# Substitutions in a minibinder against 6-carboxy-5,6,7,8-tetrahydropterin synthase

The target was 6-carboxy-5,6,7,8-tetrahydropterin synthase from Nosocomiicoccus, and the binder was a helical minibinder of 93 residues.

Target sequence: MFYNYEITKEFHFSASHQLDYLPEGHQCKRLHGHNYIVKVTLGSDELNDDGFVTDFGLLKPIKVFIDENLNHRHLNDVFDFKTTSENIAKFFYEKIKNELNMDNVVEVAVSETPKTSARYRELR

Starting binder sequence: GVRMTPEDRRILDEIRGVVEEAEERAASGASLEKVKDSMVDVAALVQQLVDEHDPLDPASERLAEAYEASRSPQELARGIREALELVREIFAQ

This is the structural model for those sequences.
Amino acid sequence: MFYNYEITKEFHFSASHQLDYLPEGHQCKRLHGHNYIVKVTLGSDELNDDGFVTDFGLLKPIKVFIDENLNHRHLNDVFDFKTTSENIAKFFYEKIKNELNMDNVVEVAVSETPKTSARYRELR
Amino acid sequence: GVRMTPEDRRILDEIRGVVEEAEERAASGASLEKVKDSMVDVAALVQQLVDEHDPLDPASERLAEAYEASRSPQELARGIREALELVREIFAQ
């Protein structure tokens, strides 16, 4: 359903990619770049003793991962999946939930522009 | 012609700075990989202009060709510079 409280932290990186499985003539088939925005939303029904859902600092491993692996990179060299915003959102969601053990992740949204967004969430 | 906004000028100035970085890297013996980092940054900046002005952009095509075909840092830096010149043509009317 819903948490009583939700928080969101935003991360940014610049990367290129190509969706070379697409038909000839498709704009996304050849190399192009984006300034990606990754928004991570966490939730809780109650706040902790400090008044937080989660300390934003606990997402530092996500910033480190982005800075070390994605920023200024060609994503096809990093990921082995189709690098659509949808799949990147799912990748970050699963990383936060499973690697950082943050069961309270609500969703991850990935944007290639300020005007568009793809979101991944799982039903609770 | 396409009218250049203050934001377009800022992005173009940023592209120019990254192109100069790419050329300096190539001239100082940096690897092709290091120059590719600069190309990635230019590609993202070019896409911002493409999204606002033209969904198909010769500059993006030049970057894609340079990525695919360049065998040396110097060739890649040259391709990145050529992409900048194509961006400037968008605003030349």

The site on the target comprised two strand segments, Ser14 to Ser16 and His32 to Asn35, bordered by loops carrying Arg30, Leu31, His72 to His74 and Lys115. Binder helix 2 lay across the strands, while helix 3 met the target around Arg30 and Leu31. All structures and outcomes came from computation, and none was measured in an experiment.

## 1. E52T + Y67E

With E52T + Y67E, predicted binding was much weaker than for the starting design. Binder Glu52 in helix 2 had formed a salt bridge with target Lys115, and Tyr67 in helix 3 had rested against target Leu31 and His74. The variant could not be placed reliably. Replacing an aromatic ring with a charge beside a leucine may have been costly, but that substitution was not tested alone.

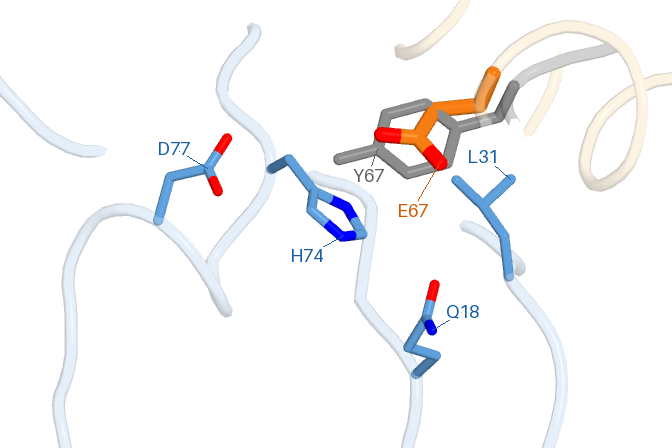
Y67E, with the old side chain in gray, the new one in orange and target Gln18, Leu31, His74 and Asp77 in blue. Here and below, any dashes link polar atoms that lie close in one sampled model; the discussion ignores those that don't recur across predictions.

## 2. A44Y

A44Y was predicted to diminish binding. Binder Ala44 in helix 2 had sat against target Gly33 and His34, and the tyrosine variant had no dependable pose. Glycine lets a helix approach closely, so there was probably too little room for a ring.

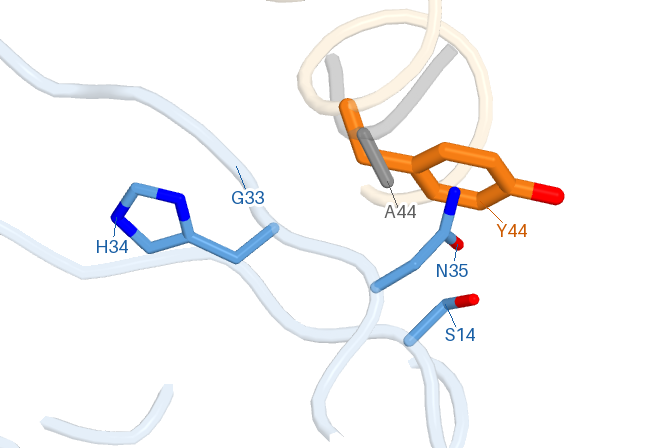
A44Y beside target Ser14, Gly33, His34 and Asn35.

## 3. A43Y + A44L

The modelled interface deteriorated sharply with A43Y + A44L. Binder Ala43 had only grazed target Leu31, His32 and Gly33, next to the closely seated Ala44. Enlarging both left the binder's placement uncertain. This again suggested crowding against the strand, although the two effects could not be separated.

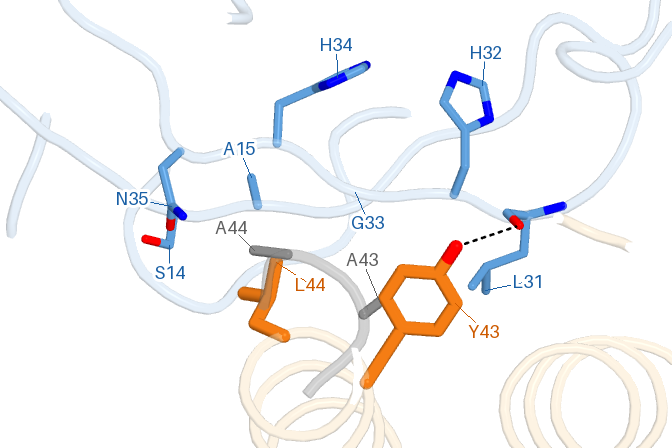
A43Y + A44L facing target Ser14, Ala15 and Leu31 to Asn35.

## 4. V40L + D51N

V40L + D51N made the design far less likely to bind, by the model. In helix 2, binder Val40 had nestled among target Ala15, Ser16, His72 and Arg73, while Asp51 had touched target Thr113. No trustworthy arrangement emerged for the variant. The longer leucine may have overfilled the valine's niche, though the lost charge at position 51 could also have mattered.

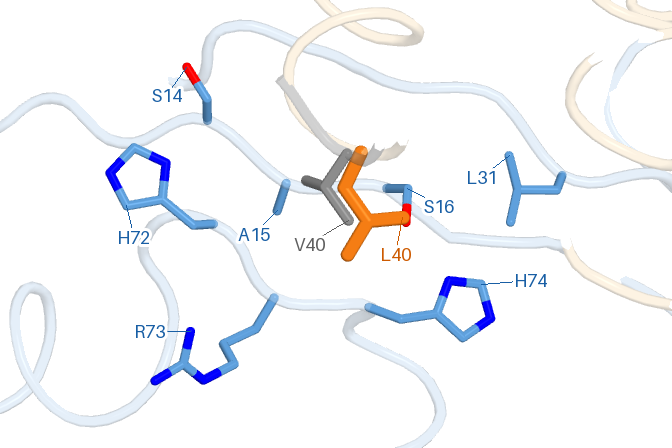
V40L laid onto the earlier design's pose, near target Ala15, Ser16, His72 and Arg73.

## 5. E52D

Predicted binding was essentially unchanged by E52D. The shorter aspartate kept the salt bridge to target Lys115, presumably because the flexible lysine could reach either acid. The starting sequence remained the best design so far.

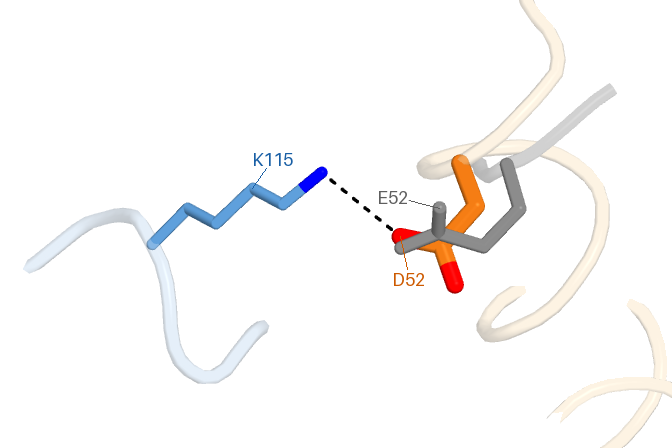
E52D opposite target Lys115.

## 6. D41S

The modelled interaction got weaker with D41S. Binder Asp41 in helix 2 had both pressed against target His72 and hydrogen-bonded to it. Serine, shorter and uncharged, may have been a poorer partner for the histidine, but the new pose was too uncertain to show this.

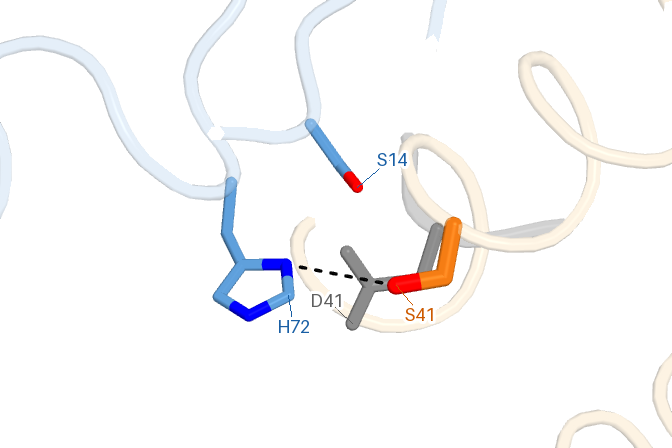
D41S near target Ser14 and His72.

## 7. D37E

D37E was predicted to boost binding and was carried forward in the best design so far. This helix 2 residue lay against target His72 both before and after, so the contacts did not explain the gain. One possibility was that glutamate brought its charge nearer target Arg73.

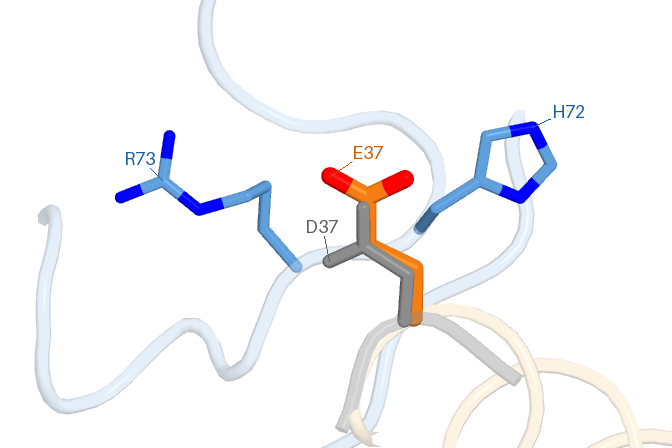
D37E beside target His72 and Arg73.

## 8. E37A

E37A left the modelled interaction about as strong as before. Alanine gave up most of the contact with target His72, suggesting that this packing was not the source of the preceding gain. The binder kept Glu37.

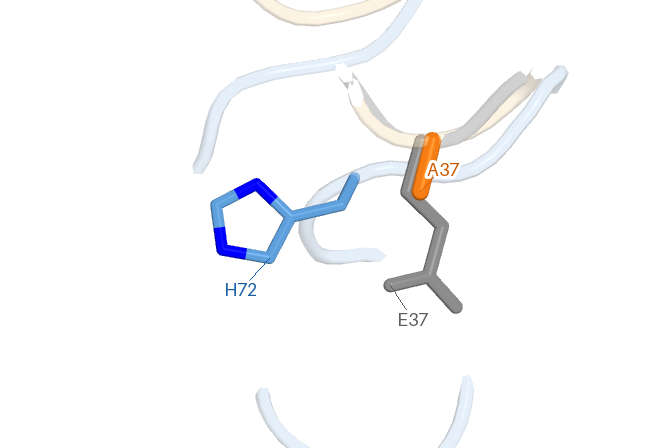
E37A next to target His72.

## 9. M39F

The modelled interface improved with M39F, which joined D37E in the best design so far. Like methionine, the phenylalanine in helix 2 leaned on target Leu31, and its rigid ring may have offered a better-fitting nonpolar surface.

Contacts also shifted elsewhere. Binder Asp57 and Ser60 gained hydrogen bonds to target Gln27 and Arg30, respectively, and binder Ala64 settled against that arginine. Binder Val40 and Asp41 lost their packing with target Ser16 and His72, respectively, and binder Tyr67 lost a hydrogen bond to target Asp77.

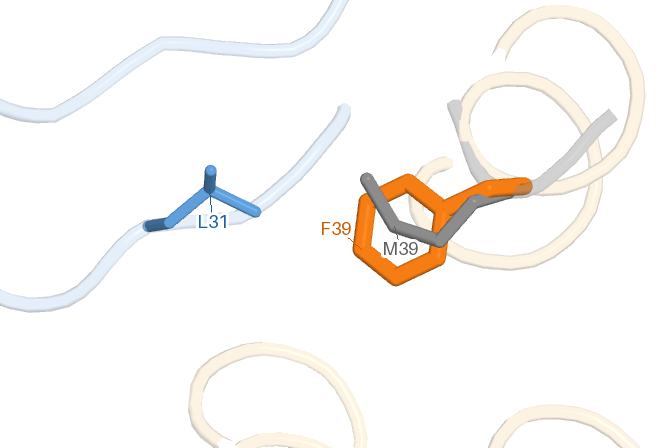
M39F beside target Leu31.

## 10. S60N + E61V

Predicted binding was stronger with S60N + E61V, and both helix 3 substitutions entered the best design so far. Binder Asn60 only brushed target Arg30, to which serine had hydrogen-bonded, while Val61 lay against that arginine as glutamate had.

Elsewhere, binder Glu37 gained a salt bridge to target Arg73, and Asp41 regained its packing with target His72. Binder Gln47 shifted from target His32 to Gly33, and Asp57 lost its bond to target Gln27. The benefit may have come from this resettling, and neither substitution could be credited alone.

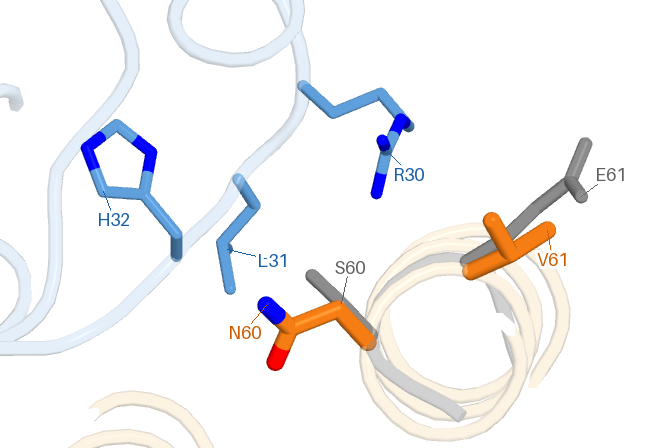
S60N + E61V near target Arg30, Leu31 and His32.

## 11. N60Y

N60Y made the modelled interaction much weaker. Where asparagine had skimmed target Arg30, tyrosine reached target His32, and binder Gln47 and Tyr67 added contacts with target His34 and His74, respectively. These additions did not account for the loss, though the bulky ring may have strained the fit.

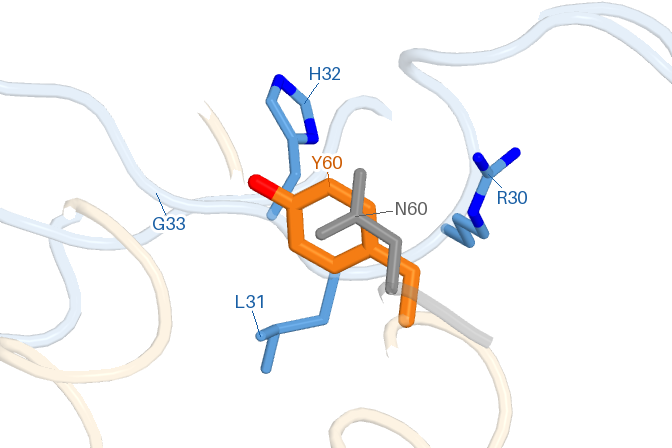
N60Y alongside target Arg30, Leu31, His32 and Gly33.

## 12. T5S + F39H

With T5S + F39H, the design was about as likely to bind, by the model. Binder position 5, in a loop, had no lasting contact with the target in either form. Binder His39 touched target Leu31 only lightly compared with phenylalanine, so close packing there appeared dispensable in this variant. Neither substitution was kept.

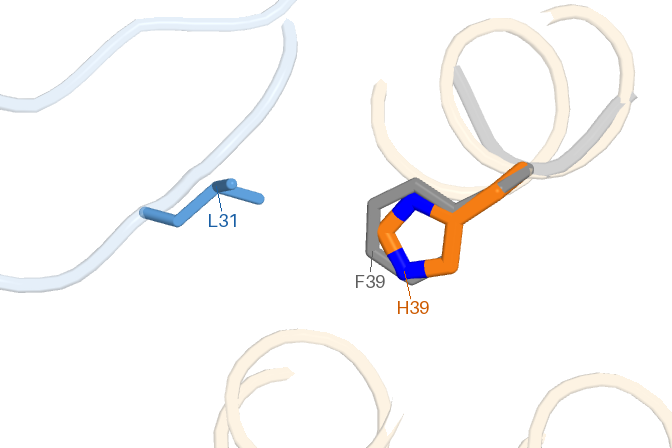
F39H next to target Leu31.

## 13. Q47T

The modelled interface deteriorated with Q47T. Binder Gln47 in helix 2 had rested on target Gly33. Threonine kept that contact, added one with target His32 and hydrogen-bonded to the Gly33 backbone, so the contacts left the result unexplained. Its branching close to the backbone may have suited the helix less well.

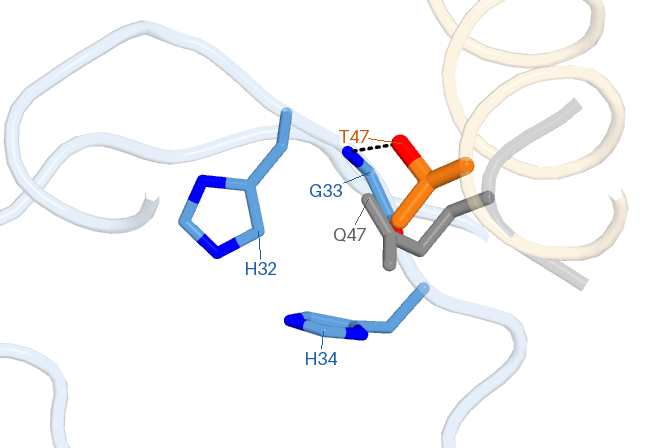
Q47T facing target His32, Gly33 and His34.

## 14. Q48R + V61E

Q48R + V61E made little difference to predicted binding and was not adopted. In helix 2, arginine preserved glutamine's hydrogen bond to target Asn35, and the restored glutamate lay against target Arg30 as valine had. Unless the two effects cancelled, valine was not essential at binder position 61.

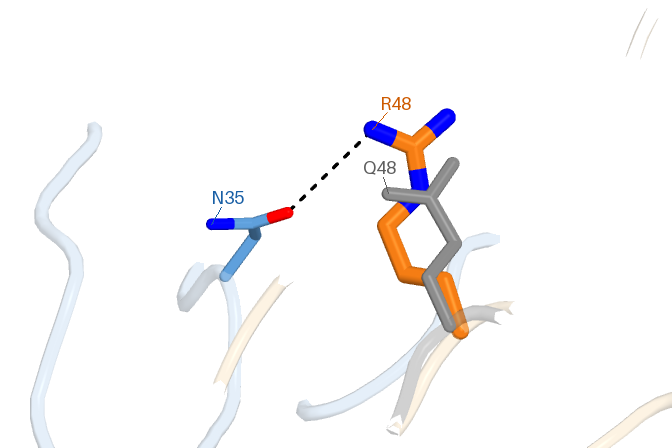
Q48R opposite target Asn35.

## 15. Q48G

The modelled interaction held steady with Q48G. Glycine lost the hydrogen bond to target Asn35 and made no persistent contact in its place. The bond probably contributed little, as is common for polar groups that water can satisfy equally well. The binder retained Gln48.

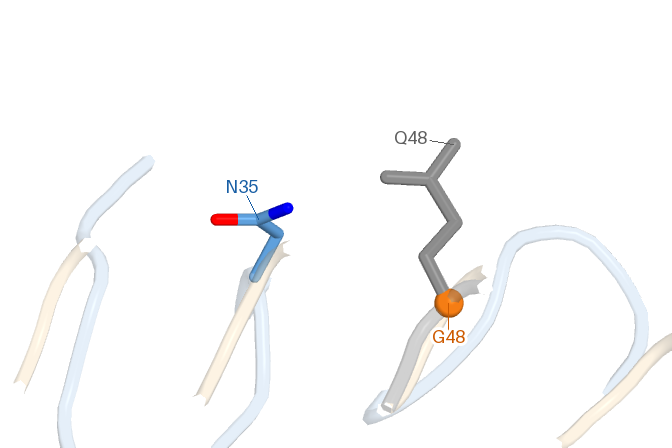
Q48G near target Asn35.

## 16. E52Q

E52Q had no clear effect on predicted binding and was not carried forward. The neutral amide reduced the salt bridge with target Lys115 to a glancing contact. This tolerance hinted that Y67E had been the more damaging substitution in step 1, although the background and the replacement at position 52 differed.

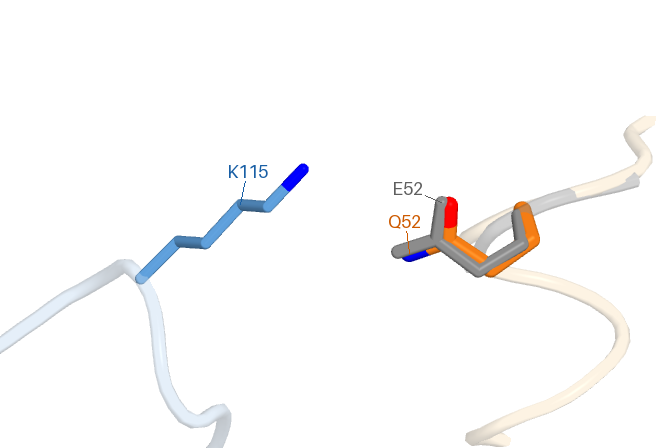
E52Q beside target Lys115.

## 17. E37L

E37L made the design less likely to bind, by the model. Leucine still lay against target His72 but could not form the salt bridge to target Arg73. Alanine had been tolerated in step 8, before that bridge appeared, so the cost may have reflected the lost charge pair, a bulky nonpolar group in polar surroundings, or both.

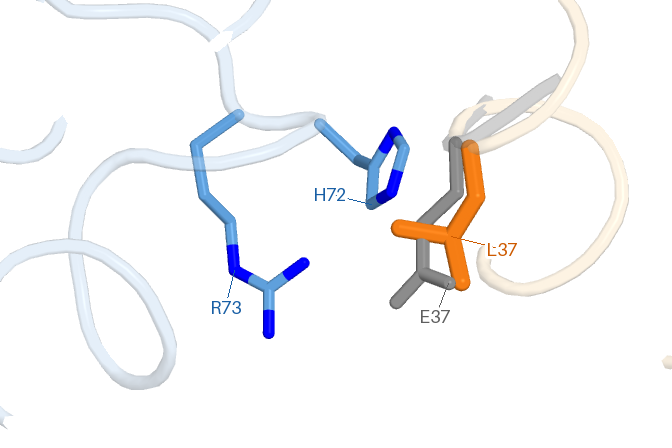
E37L near target His72 and Arg73.

## 18. E68H

Predicted binding stayed about level with E68H, which was not retained. Binder Glu68 in helix 3 had only marginal contact with target Gln18. Histidine brushed both that residue and target Leu31, while binder Tyr67 gained contact with target His74. Position 68 appeared to be peripheral in this design.

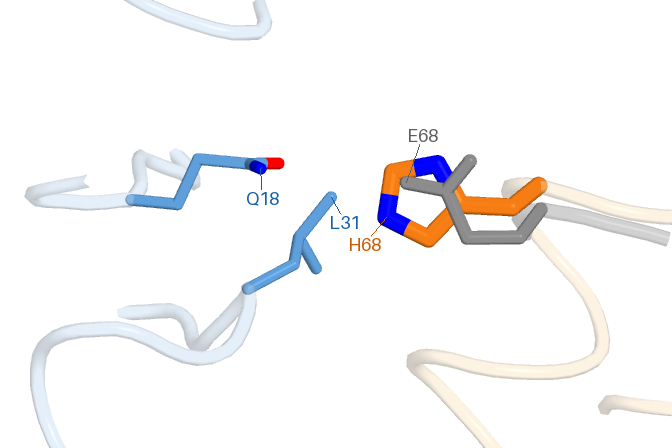
E68H beside target Gln18 and Leu31.

## The final design

The best design overall came from step 10 and carried D37E + M39F + S60N + E61V. Its predicted binding was much stronger than that of the start, and its interface was modelled with confidence.

Final binder sequence: GVRMTPEDRRILDEIRGVVEEAEERAASGASLEKVKESFVDVAALVQQLVDEHDPLDPANVRLAEAYEASRSPQELARGIREALELVREIFAQ

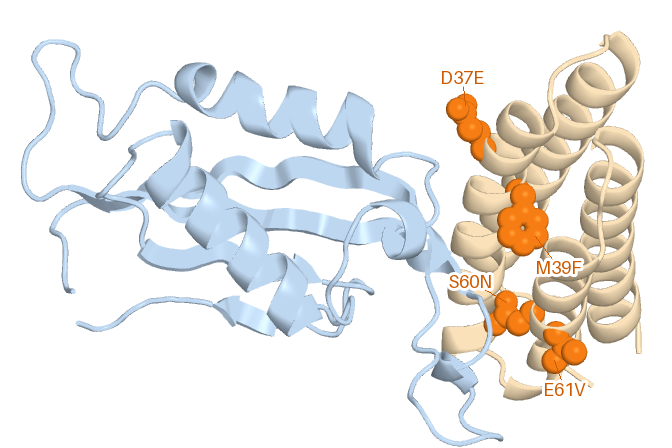
The whole final complex, with the target in pale blue, the binder in pale orange and the side chains that differ from the start as orange spheres.

## What this target wants from a binder

The predictions favored a helix lying close against the target strands, with compact side chains at its center: binder Val40 against target Ala15, His72 and Arg73, and binder Ala44 over target Gly33 and His34. Next to these they favored acids, with binder Asp41 hydrogen-bonding to target His72 and Glu37 pairing with target Arg73. Glutamine was preferred to threonine at binder position 47.

In the best model, the binder's aromatic Phe39 and Tyr67 covered target Leu31, although histidine was tolerated at 39. Target Arg30 was met by a salt bridge from binder Asp57 and packing from Val61. Binder positions 48, 52 and 68 accepted changes with little predicted effect.

The predictions argued against bulky residues at binder position 44, tyrosine at 60, serine at 41 and leucine at 37. Leucine at 40, tyrosine at 43 and glutamate at 67 were also suspect, though each was tried only in a pair. Overall, the modelled interface appeared to depend more on side chains that fitted the available space than on added contacts.